# An antibody Fv against a bacterial sulfur carrier protein

A single alanine, on a target helix lined with charged residues, lay beneath both chains of the starting antibody. That target was the bacterial molybdopterin synthase sulfur carrier subunit. Every structure and binding effect described here was computed, and none was measured.

Target: MSSDVMIVVTVRLFAAPREFTGKSVIELSLPHGARLSDLIDRLSADYPGLGKYLPYSKLAINHAIAAPETILQNGDEVALLPPVGGG

Starting Fv: VH: QVQLQQSGPELVKPGASVKISCKASGYTSTRALTNWVKQRPGQGLEWIGRILLKFGDTNYSEKFKGKATLTADKSSSTAYMHLSSLTSVDSAVYFCARIDLNYNILNNMEYWGQGTSVTVSS VL: DILLTQSPAILSVSPGERVSLSCRASQSIFEFLHWYQQRTNGSPRPLIKYADILVSGIPSRFSGSGSGTDFTLNINSVESEDIADYFCQQLVQYPLTFGAGTKLELK

Numbering is sequential along each chain. Antibody residues are marked VH or VL, and all others are the target's. Each round was compared with the reference, the best design up to that point.

## Round 1

The first changes were VH R31K, VH F55E and VL L91M. VH Arg31 had formed a salt bridge with Asp41, VH Phe55 lay against Pro31 and Asp38, and VL Leu91 grazed Pro48 and Gly49. The variant was inferior by the score. It could not be placed reliably, though a glutamate near Asp38 would plausibly be repelled.

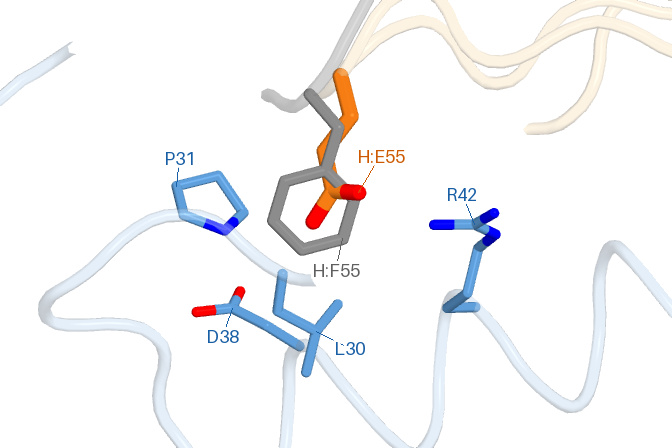
VH F55E near Leu30, Pro31, Asp38 and Arg42, with the old side chain gray, the new orange and the target blue. Each close-up shows one of several predicted models, with close polar atoms joined by dashes; the text counts only contacts that most of the models share.

## Round 2

VH T34V altered a residue without steady target contact, while VL Y94T replaced a ring that covered Ala45 and Pro48 and hydrogen-bonded to the Ala45 backbone. The pair was predicted to be beneficial and became the reference.

VL Thr94 rested on Asp46, which gained a hydrogen bond from VH Asn59 and no longer sat near the like-charged VH Asp57. Better surroundings for that aspartate may explain the gain, although VH Val34 could have helped indirectly.

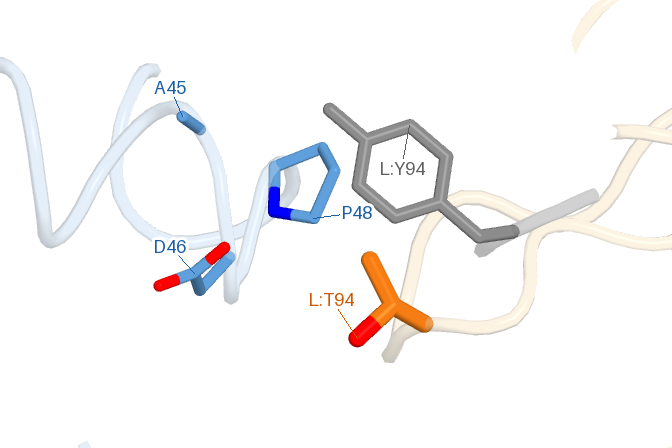
VL Y94T beside Ala45, Asp46 and Pro48.

## Round 3

Next came VH R31Y, at the salt bridge to Asp41, and VL F30Q, at a ring touching Glu19 and Phe20. The result was far inferior by the score, with no trustworthy binding pose. Giving up a charge pair and a nonpolar contact together was probably costly.

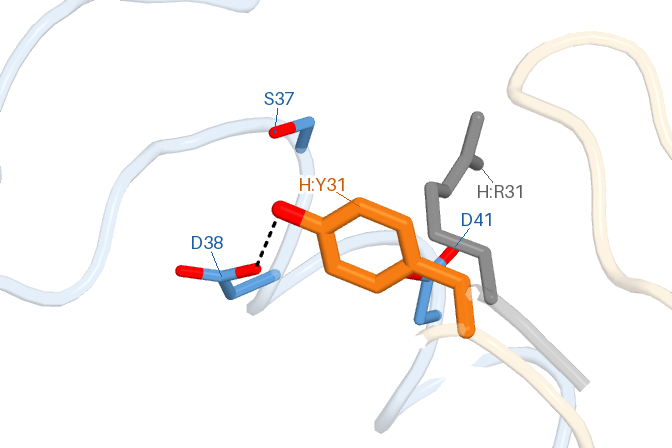
VH R31Y with Ser37, Asp38 and Asp41.

## Round 4

VH N104P and VH L106P put two prolines into CDR-H3. The asparagine had no lasting target contact, and the leucine only brushed Tyr56. Superior by the score, this design took over as the reference.

VH Pro104 met Pro68, and VH Pro106 met Pro55. VH Tyr103 also reached Leu59, and VL Glu31 hydrogen-bonded to Tyr53. Proline restricts the backbone, so the pair may have held the loop in a shape suited to this nonpolar patch.

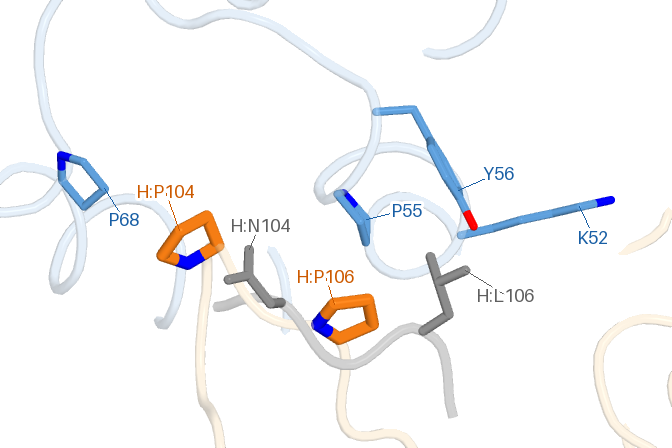
VH N104P and L106P with Lys52, Pro55, Tyr56 and Pro68.

## Round 5

VH L52H replaced a leucine lying across Asp41, Arg42 and Ala45, and VL F30S removed the ring on Glu19 and Phe20. Together they were predicted to be strongly deleterious. No dependable pose emerged, perhaps because both positions had traded greasy surface for polar groups.

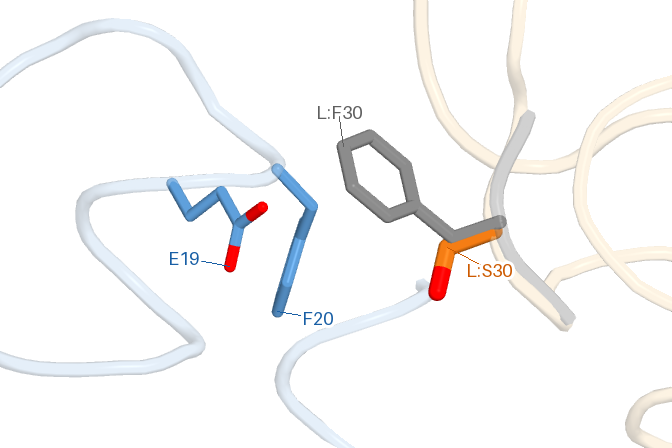
VL F30S near Glu19 and Phe20, with the variant overlaid on the earlier pose.

## Round 6

VL F32T changed a ring contacting Phe20, Gly49, Lys52 and Tyr53, and VL T94R changed the threonine on Asp46. The predicted effect was neutral, so the reference stayed.

VL Thr32 kept only Phe20 and Gly49, but VL Arg94 paired with Asp46, and VL Tyr50 engaged Pro48, Gly49 and Gly51. Gains and losses seemingly cancelled.

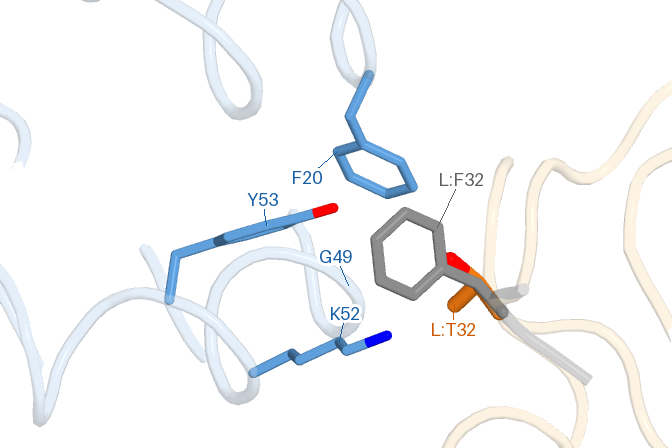
VL F32T among Phe20, Gly49, Lys52 and Tyr53.

## Round 7

This round combined VH K54L, VH L101W and VL F30I. Their predecessors had, respectively, formed a salt bridge with Asp38, leaned on Asp41, and covered Glu19 and Phe20. By the score, the combination was much inferior.

VH Leu54 scarcely reached Asp38, and VL Ile30 kept only Phe20. VH Trp101 added Ser44, but other contacts with Arg42 and Pro68 disappeared. The extra bulk apparently could not make up for these losses.

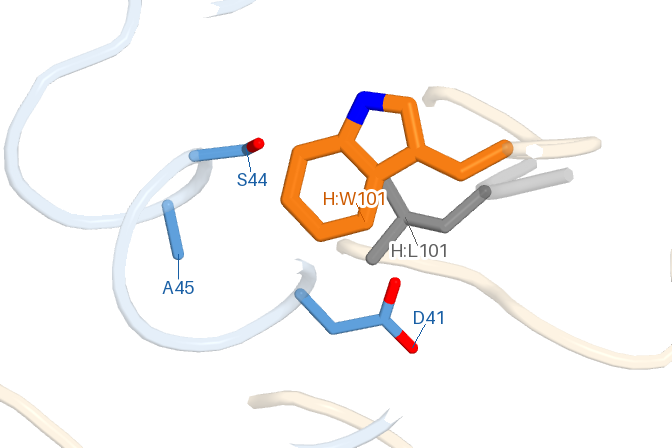
VH L101W against Asp41, Ser44 and Ala45.

## Round 8

VH R50D reversed a charge that paired with Asp46, from a residue also touching Ala45. VH F55L shrank the side chain on Pro31, Ala34 and Asp38. The prediction was sharply deleterious. The complex could not be modelled with confidence, but repulsion between VH Asp50 and Asp46 was a likely contributor.

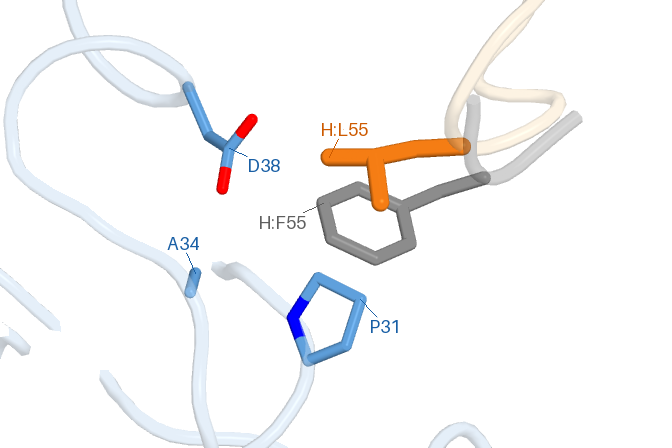
VH F55L near Pro31, Ala34 and Asp38, with the variant overlaid on the earlier pose.

## Round 9

VH R31L, Y103I and P106V arrived together. The arginine had paired with Asp41, the tyrosine spanned Ile40, Leu54, Leu59 and Pro68, and the proline sat on Pro55. This variant proved far inferior by the score.

The pose shifted, VH Leu31 hardly met Asp41, and neither new CDR-H3 residue held onto the target. Being hydrophobic was seemingly not enough without the right shape and reach.

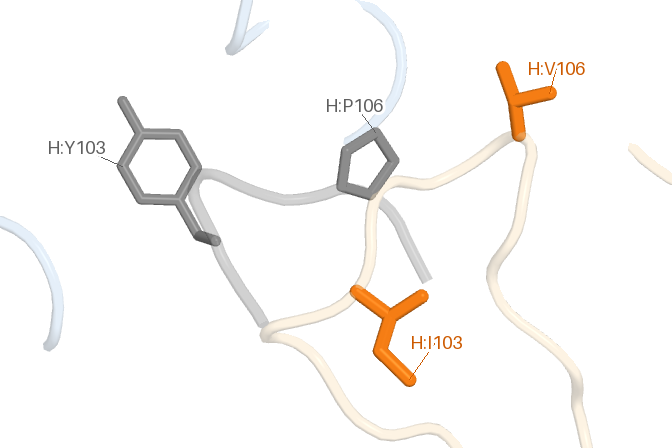
VH Y103I and P106V, with the old binder overlaid on the new pose and no target residue near enough to draw.

## Round 10

VH L33T and VH R50D altered two residues on Ala45, the second also paired with Asp46, while VH Y103W enlarged the ring on the Ile40 patch. The set was predicted to be highly deleterious.

In a shifted pose, VH Thr33 only skimmed Ala45, and VH Asp50 paired with Arg42 but lay close to Asp46. VH Trp103 found no steady contact, suggesting that a larger ring was no substitute for tyrosine.

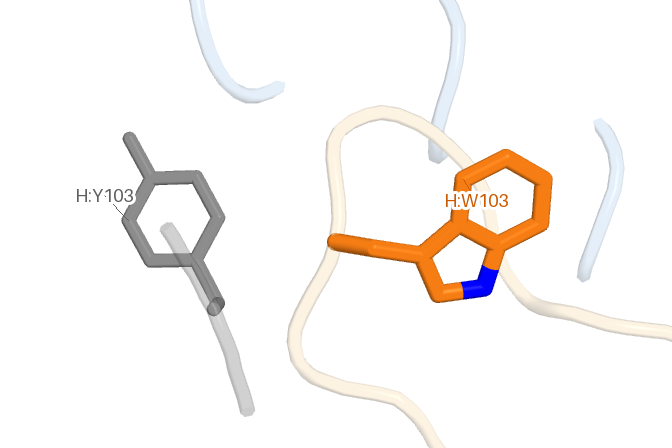
VH Y103W, with the old binder overlaid on the new pose and no target residue within drawing range.

## Round 11

VH F55T and VH Y103S exchanged the rings on the Pro31 and Ile40 patches for small hydroxyl side chains. The outcome was inferior by the score. VH Thr55 retained only Asp38, VH Ser103 made no stable contact, and VH Pro104 left Pro68. Both replacements were probably too short to cover those patches.

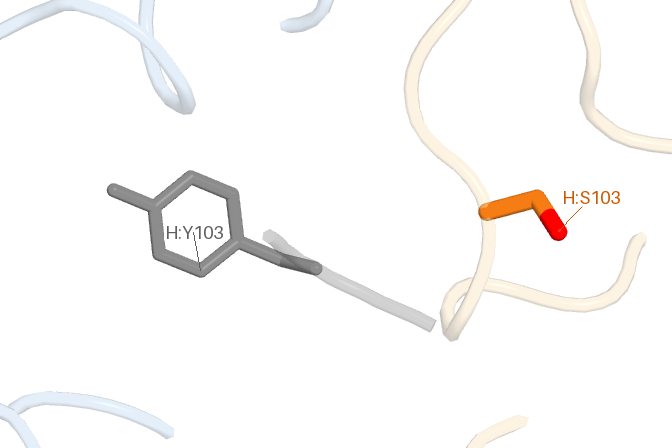
VH Y103S, with the old binder overlaid on the new pose and no target residue close enough to show.

## Round 12

VH L33I, VL V92Y and VL T94Y changed residues resting on Ala45, Phe20 and Asp46, respectively. The trio was predicted to be beneficial and was carried forward as the reference.

VH Ile33 stayed on Ala45, and VL Tyr92 lay on Phe20 and hydrogen-bonded to its backbone. The restored VL Tyr94 covered Ala45, Asp46 and Pro48, and both it and VH Arg50 bonded to the Ala45 backbone. Tyrosine offers packing and a hydrogen bond at once, which may have helped. Yet round 2 had improved without VL Tyr94, so its value perhaps depended on its neighbours.

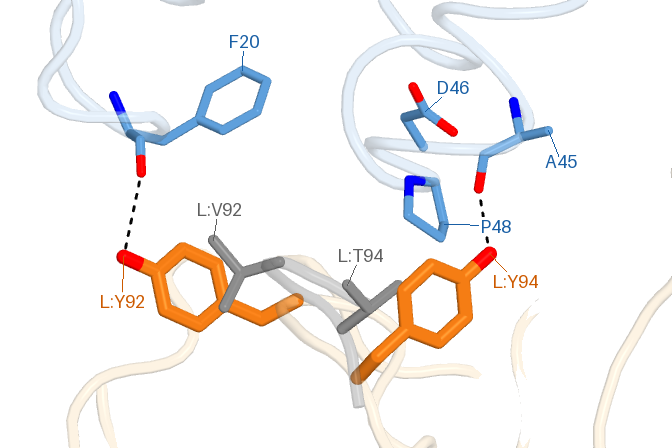
VL T94Y and V92Y with Phe20, Ala45, Asp46 and Pro48.

## Round 13

VH I33V, VH L52A and VL Y94K each changed a residue touching Ala45. The score rated the variant far inferior, and its placement was uncertain. Thinning the cover around Ala45 from three sides was a plausible cause. Positive charge alone seemed less likely, since VL Arg94 had been tolerated.

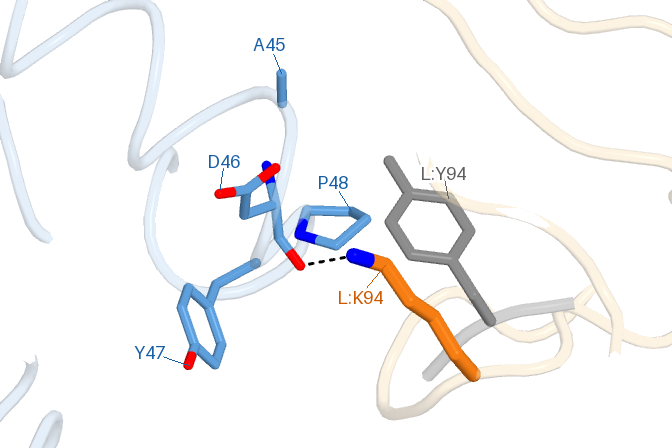
VL Y94K beside Ala45, Asp46, Tyr47 and Pro48.

## Round 14

VL F32L replaced the ring on Phe20, Gly49 and Tyr53, and VL Y92V removed the tyrosine bonded to Phe20. This pair was predicted to be neutral, leaving the reference in place.

VL Leu32 touched Phe20, Gly49 and Lys52, while VL Val92 made only glancing contact with Phe20. New contacts from VL Tyr50 to Gly51 and from the VL Leu91 backbone to Gly49 may have compensated.

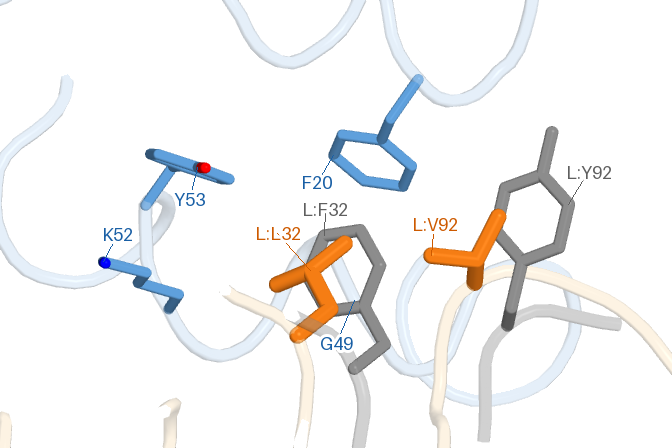
VL F32L and Y92V with Phe20, Gly49, Lys52 and Tyr53.

## Round 15

VH Y103V changed the tyrosine spanning Ile40, Leu54, Pro55, Leu59 and Pro68, and VL Y92W changed the one on Phe20. A large deleterious effect was predicted.

VH Val103 lost the whole patch, and VH Pro106 left Pro55. VL Trp92 stayed on Phe20 without the hydrogen bond. Because round 14 had tolerated losing that bond, suspicion fell mainly on the valine.

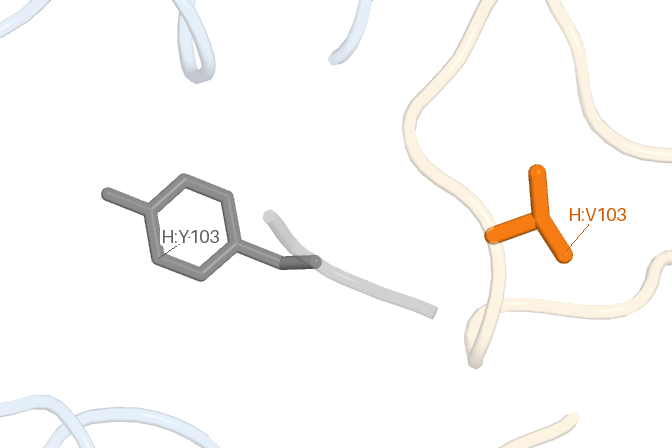
VH Y103V, with the old binder overlaid on the new pose and no target residue near enough to draw.

## Round 16

VH R50F replaced the arginine bonded to Ala45 and Asp46, and VL F32H replaced the ring on Phe20, Gly49 and Tyr53. The two were about level with the reference by the score and were not kept.

VH Phe50 still lay on Ala45, VL His32 kept Phe20 and Gly49, and VL Tyr50 gained contacts with Pro48, Gly49 and Gly51. The Asp46 salt bridge thus appeared dispensable here, although both variants with aspartate at VH 50 had fared badly.

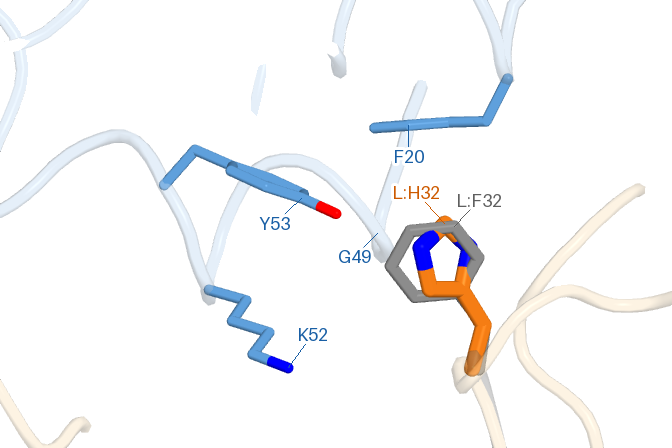
VL F32H among Phe20, Gly49, Lys52 and Tyr53.

## What the predictions favored

The round 12 design was the overall best, far superior to the start by the score and with a confidently predicted interface. It carried VH L33I, T34V, N104P and L106P, plus VL V92Y.

Final Fv: VH: QVQLQQSGPELVKPGASVKISCKASGYTSTRAIVNWVKQRPGQGLEWIGRILLKFGDTNYSEKFKGKATLTADKSSSTAYMHLSSLTSVDSAVYFCARIDLNYPIPNNMEYWGQGTSVTVSS VL: DILLTQSPAILSVSPGERVSLSCRASQSIFEFLHWYQQRTNGSPRPLIKYADILVSGIPSRFSGSGSGTDFTLNINSVESEDIADYFCQQLYQYPLTFGAGTKLELK

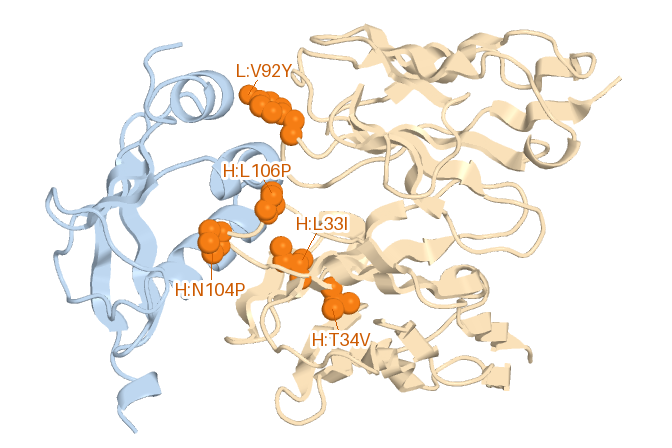
The final complex, with the target pale blue, the binder pale orange and side chains differing from the start as orange spheres.

Changes always came in groups, so these preferences remained inferences. The predictions favored tyrosine at VH 103 on the patch around Ile40, with prolines at VH 104 and 106 facing Pro68 and Pro55. They favored nonpolar cover for Ala45 from VH Ile33 and Leu52, and rings at VH 55 and VL 30 against Pro31 and Phe20. Along the charged helix, they favored VH Arg31 for Asp41 and VH Lys54 for Asp38.

VL 32, 92 and 94 allowed more variety, and VH 50 accepted arginine or phenylalanine. The things to avoid, by these predictions, were acidic side chains facing Asp38 or Asp46, thinner cover over Ala45, and smaller or bulkier replacements for VH Tyr103.